# Side-chain replacements in a minibinder against orotate phosphoribosyltransferase

The target was orotate phosphoribosyltransferase from Rhizobium meliloti.

Target sequence: MFSNAFTDKAVMAELVAKMLWEIKAVHFRADEPYRLASGMASPVYIDCRKLVSYPRIRSAVMDFAAATILREAGFEQFDVVAGGETAGIPFAAMLAERLGLPMIYVRKAPKGHGRNAQIEGYMPEGARVLVIEDLTTAGGSMFKFIDAIRAAGGVVEHGIALFYYDIFPEARGNMKSKGVDLHYIATWRNVLAVARELALFDEKTLNEVEAFLNAPLDWSGRNGGVRALAVQ

Starting binder sequence: MRKLSPEEQKAIVQKFKGHLNILRFFARAGGDYESIREAEALYEEAERLLAAGDPALQGVIKDMRDFAKRFLGQ

All structures and outcomes described here came from computation, not from an assay.

## Around target F75, E76 and R98

The first candidate carried I12R, in binder helix 1, and was a poorer predicted binder than the starting design. The isoleucine had rested against target E76. Arginine could in principle pair with that glutamate, but the candidate could not be placed reliably on the target, so the cause was unclear. The starting design remained the incumbent, the best design so far.

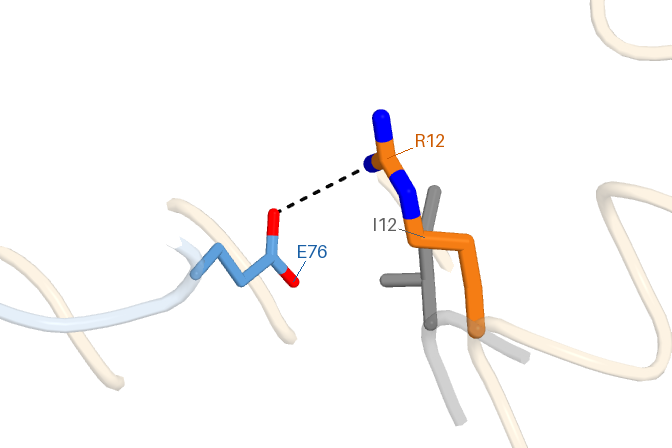
I12R beside target E76, with the old side chain in gray, the new one in orange and target residues in blue. In every panel, a dashed line is a polar contact in that particular model; the discussion ignores those that don't recur across predictions.

G18N, also in helix 1, was predicted to be harmful. The glycine had only grazed target R98. Asparagine added an amide that would need hydrogen-bond partners if buried, but without a dependable model of the complex, that explanation was conjecture. Glycine was kept.

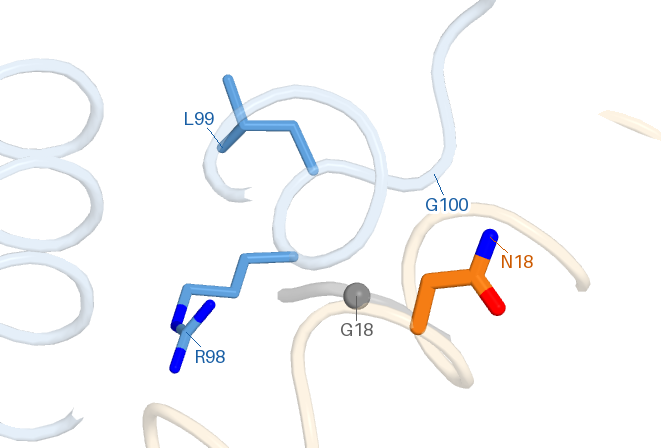
G18N near target R98, L99 and G100.

With I12Q, the binder was expected to be weaker than the incumbent. A branched hydrocarbon lying against target E76 gave way to a flexible, neutral amide. Lost packing may have mattered, although the glutamine's own contacts could not be established.

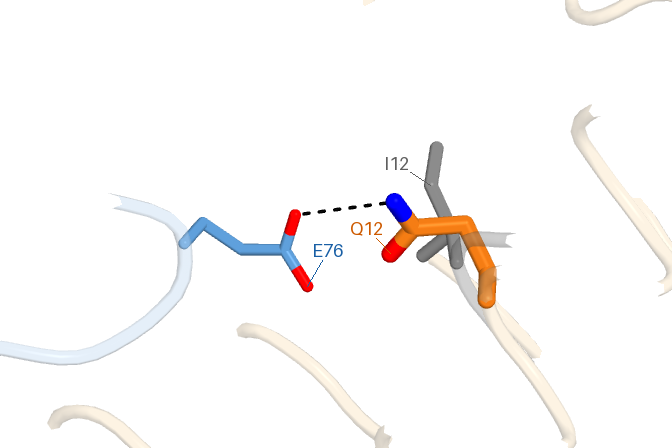
I12Q beside target E76.

The next candidate combined R65H in helix 3 with Q74M at the binder's C-terminus, and it was predicted to bind worse. Binder R65 had packed against target E76 and formed a salt bridge with it, while Q74 had lightly touched target L70, R71 and A73 through F75. Histidine is shorter than arginine and mostly uncharged, so it probably could not sustain the bridge. No trustworthy complex emerged, and neither replacement could be blamed alone.

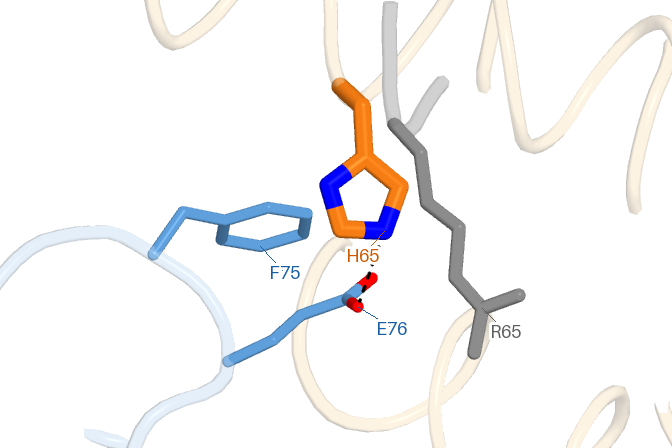
R65H with target F75 and E76.

A68E, in helix 3, gave a poorer predicted binder. The alanine's methyl group had sat against the ring of target F75. Although the new arrangement was uncertain, glutamate plausibly suited the site badly, bringing a larger, negative side chain to a hydrophobic contact next to acidic target E76.

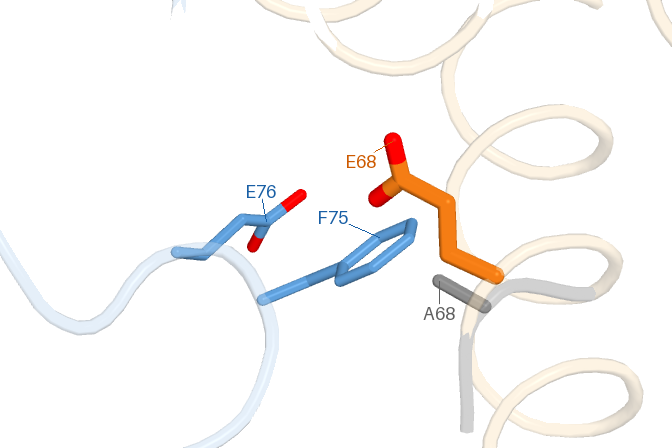
A68E with target F75 and E76.

## From target D63 to E76

Made together, F25H, A68L and L72H were predicted to be harmful. Binder F25 in helix 1 had lain against target D63, while in helix 3, A68 had met target F75 and L72 had covered target L70 and G74. Leucine might have crowded the space that alanine filled, or the more polar histidines might have packed less well. The candidate had no well-defined placement to distinguish these possibilities.

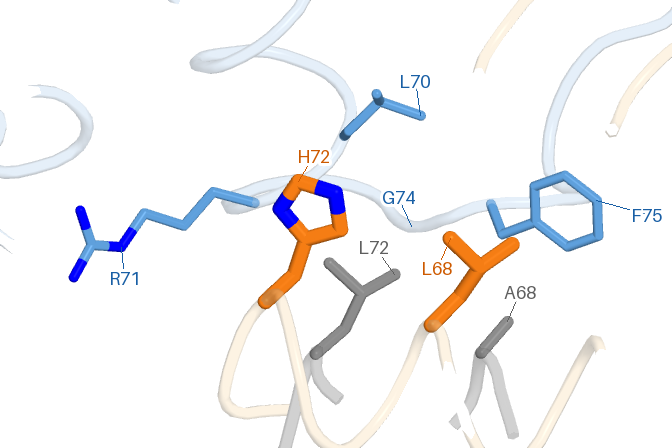
L72H and A68L with target L70, R71, G74 and F75.

The I12Y candidate was expected to be a weaker binder. Tyrosine put a bulky ring where isoleucine had contacted target E76, and no reliable complex resulted. Arginine, glutamine and tyrosine had now all fared worse here, for reasons the contacts did not reveal. The starting design was still the incumbent.

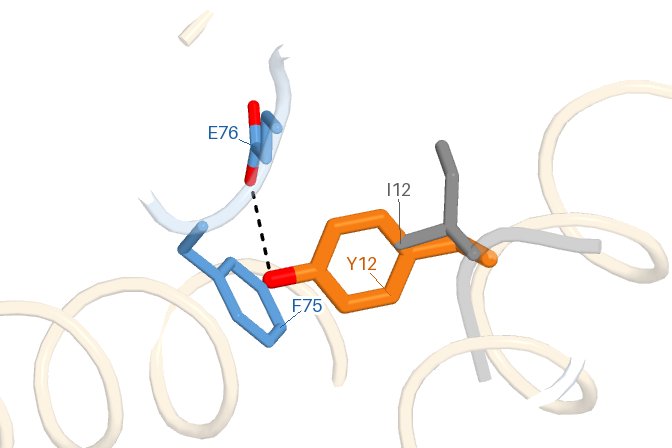
I12Y near target F75 and E76.

F25K produced a better predicted binder and became the incumbent. Phenylalanine had packed against target D63 without offering anything to its charge. Lysine preserved the packing and added a salt bridge to the same aspartate. The gain probably reflected the two parts of a lysine side chain, a hydrocarbon stem that can lie along a surface and a positive tip that can pair with a carboxylate.

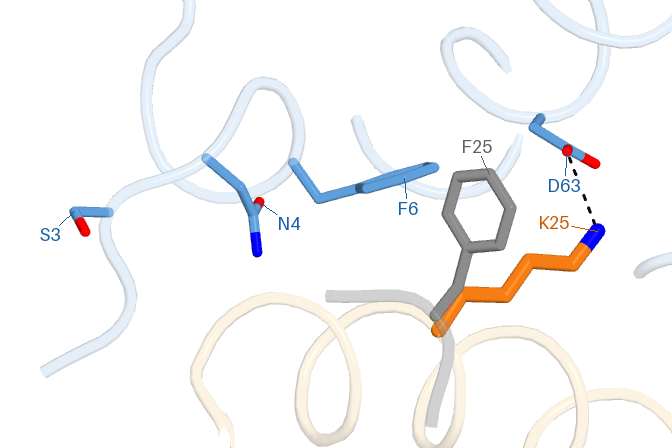
F25K with target S3, N4, F6 and D63.

A candidate bearing A27F and G30I in helix 1, along with Q74N, was predicted to bind far worse. In the incumbent, A27 had made no consistent target contact, G30 had brushed target F2, and Q74 had hydrogen-bonded to the backbone of target L70 and F75. The added bulk may have obstructed the helix's approach, and asparagine, a methylene shorter than glutamine, may have fallen short of the backbone. Neither idea could be checked, because the binder's position was unresolved. All three replacements were dropped.

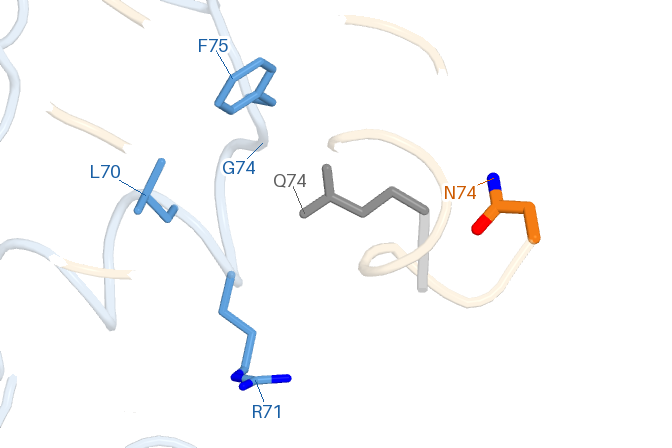
Q74N, laid onto the earlier design's pose, with target L70, R71, G74 and F75.

## Along the binding face of helix 1

G18F was predicted to be harmless but no improvement, so glycine stayed. Where glycine had scarcely reached target R98, L99 and G100, phenylalanine packed against them. Binder I12 also settled onto target E76 and L23 onto target F6, but binder K15 lost its packing with target L101 and L72 with target F75. The gains and losses apparently cancelled. Since a large ring fitted here, size alone was unlikely to explain the earlier asparagine result.

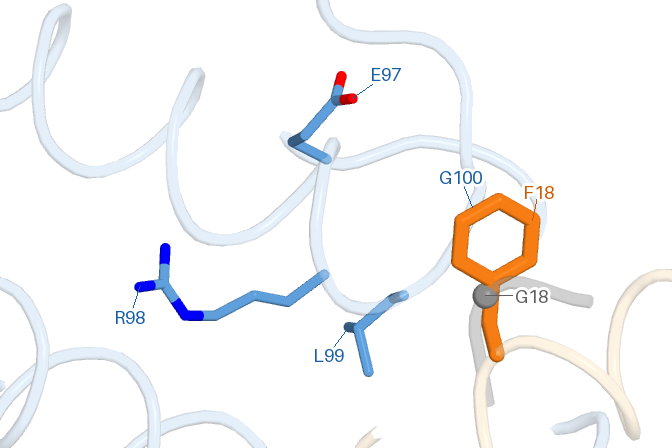
G18F with target E97, R98, L99 and G100.

The replacement I12K was predicted to be helpful and was carried forward. In this incumbent, isoleucine had made only glancing contact with target E76, whereas lysine formed a salt bridge with it. Binder R65 shifted its packing from target E76 to F75, and binder K15 lost its hydrogen bond to the target F78 backbone and its salt bridge with target D79.

The new charge pair was a plausible source of the gain, but positive charge was no guarantee, since arginine had fared worse at position 12. Arginine had been tried before F25K, however, so either side-chain shape or the surrounding sequence could have made the difference.

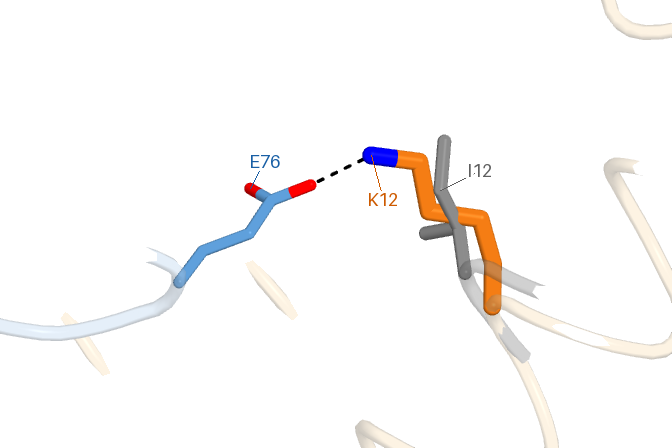
I12K beside target E76.

Pairing G18S with F26E gave a far poorer predicted binder, and the incumbent stood. Binder G18 had only skimmed target R98 through G100, but F26 had packed against target F6 and A67 and made a backbone hydrogen bond to target N4. Exchanging that ring for a carboxylate in hydrophobic surroundings seemed the likelier cause. With no credible model of the complex and neither replacement tested alone, a contribution from serine remained possible.

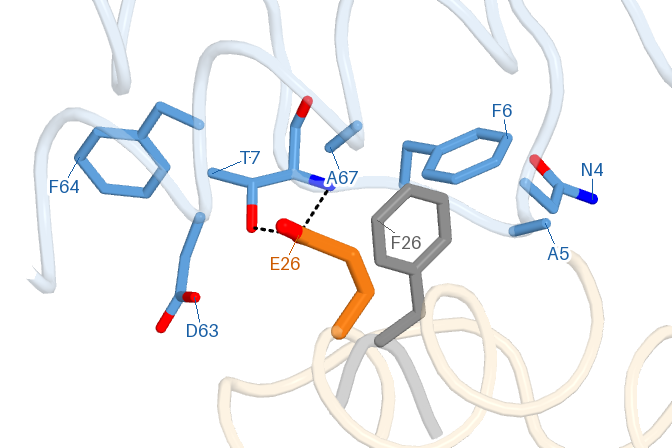
F26E with target N4, A5, F6, T7, D63, F64 and A67.

Q14R and H19F together yielded a candidate expected to be a far stronger binder, and it became the incumbent. Position 14 stayed peripheral, with glutamine just reaching target G100 and arginine just reaching L99 and G100. Binder H19 had packed against target L70, F75 and L99 and hydrogen-bonded to the L99 backbone, while phenylalanine retained only the L70 and F75 contacts. Nearby, binder K15 gained packing with target F75 and recovered its bonds to the target F78 backbone and D79, although binder F16 lost contact with target E76.

A nonpolar ring may have suited the leucine and phenylalanine surface well enough to outweigh a lost hydrogen bond. The credit nevertheless belonged to the pair, since neither replacement was isolated.

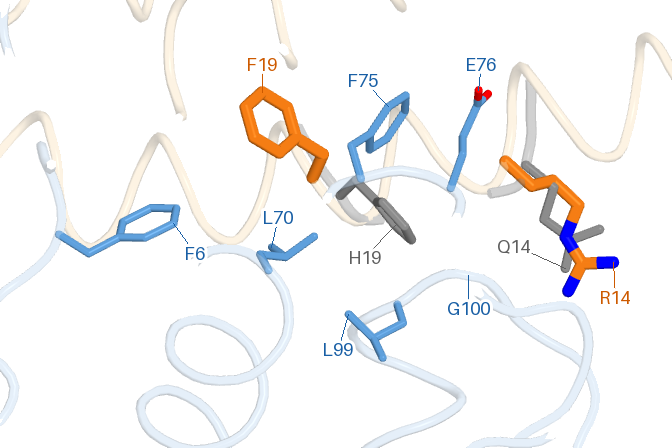
H19F and Q14R with target F6, L70, F75, E76, L99 and G100.

The L23F candidate was predicted to bind worse and was set aside. Leucine had lightly touched target F6, and phenylalanine packed against target A5 instead. Meanwhile, packing was lost between binder K15 and target F75, and between binder F26 and target D63. The larger ring may have gained its local contact by disturbing the fit of the rest of the helix.

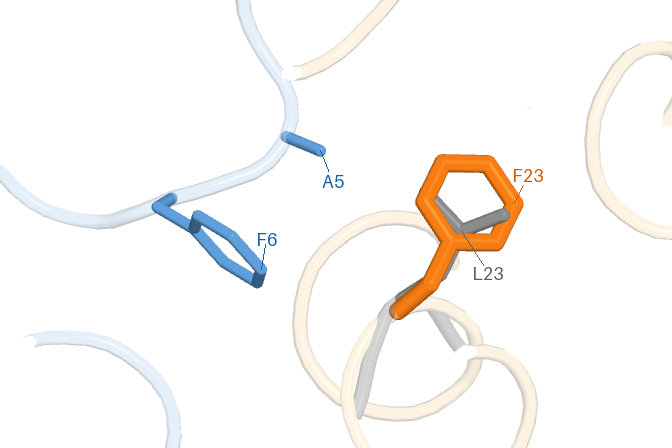
L23F with target A5 and F6.

K12I, which restored the starting residue, left predicted binding about the same. The salt bridge with target E76 gave way to packing against that residue. Binder K15 also gained contact with target E76 and L72 with target G74, while binder Q74 lost its hydrogen bond to the target L70 backbone. Lysine was retained, but its earlier advantage appeared to depend on the rest of the interface.

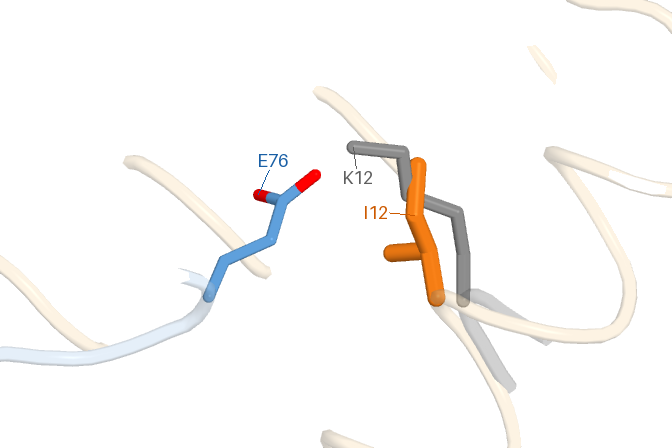
K12I beside target E76.

## Around target A5, F6 and L70

The combination of I22L, A27G and G30A was a better predicted binder and took over as incumbent. Binder I22 had contacted target F6, A66, A67, L70 and R98, whereas leucine lay against F6, D63 and A66. Binder positions 27 and 30 had lacked persistent contacts, but now G27 grazed target A5 and A30 packed against it. Binder F71 also gained contact with target N4. In exchange, binder K15 lost its packing with target F75 and its bridge to D79, and binder F19 drew away from target L70.

Small residues at 27 and 30 may have let the helix sit snugly against the target's N-terminal loop. That reading agreed with the poor result for the candidate with bulky residues there, although both candidates carried several replacements at once.

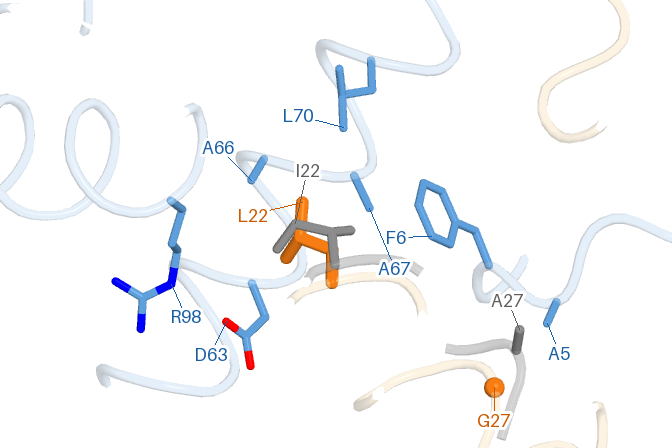
I22L and A27G with target A5, F6, D63, A66, A67, L70 and R98.

Q9A in helix 1 and L72F in helix 3 were jointly predicted to be neutral, and neither was adopted. Position 9 made no lasting target contact with either side chain. At position 72, phenylalanine kept leucine's contacts with target F6 and L70 and extended to R71. Binder K15 regained its bridge to target D79, F19 returned to target L70 and D32 met target A5, while R65 lost its packing with target F75. The contacts did not explain why these additions brought no net benefit.

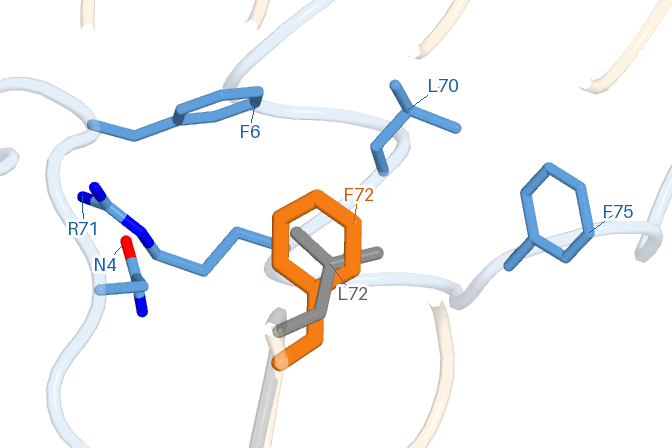
L72F with target N4, F6, L70, R71 and F75.

## The interface as a whole

The best design carried I12K, Q14R, H19F, I22L, F25K, A27G and G30A. It was predicted to bind far better than the starting design, and its interface was modelled with confidence.

Final binder sequence: MRKLSPEEQKAKVRKFKGFLNLLRKFGRAAGDYESIREAEALYEEAERLLAAGDPALQGVIKDMRDFAKRFLGQ

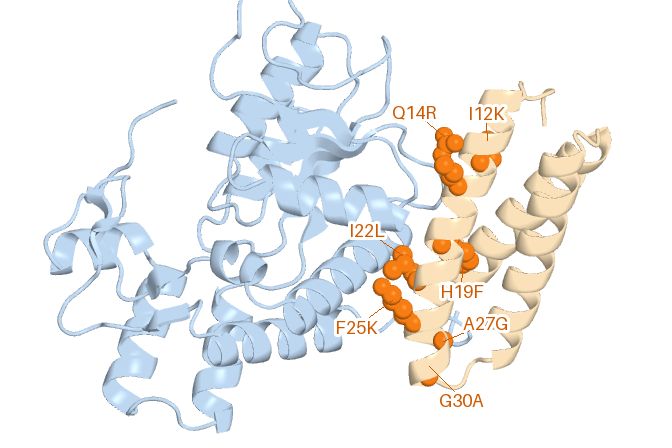
The final complex, with the target in pale blue, the binder in pale orange and side chains that differ from the start as orange spheres.

The predictions favored a hydrophobic center built around target F6 and F75. Binder F16, F19 and A68 packed against F75, while binder F19, L22, F26, F71 and L72 gathered around F6. Binder F26 also reached target T7, M12, D63, F64 and A67.

Around that center, they favored positive side chains facing the target's acids: lysine at binder position 25 for D63, and arginine at 65 and lysine at 12 for E76, although isoleucine served about as well at 12 in a later background. Binder K15 and Q74 supplied hydrogen bonds to the target backbone, and small residues at binder positions 27 and 30 appeared to suit target A5.

The predictions disfavored glutamate at binder position 68, asparagine at 18, phenylalanine at 23 and, in the starting background, arginine, glutamine or tyrosine at 12. Less directly, the combined replacements argued against an acid at 26, bulk at 27 and 30, and giving up R65 or Q74. Larger rings that simply added contacts brought no predicted advantage over side chains that already matched the local charge and space.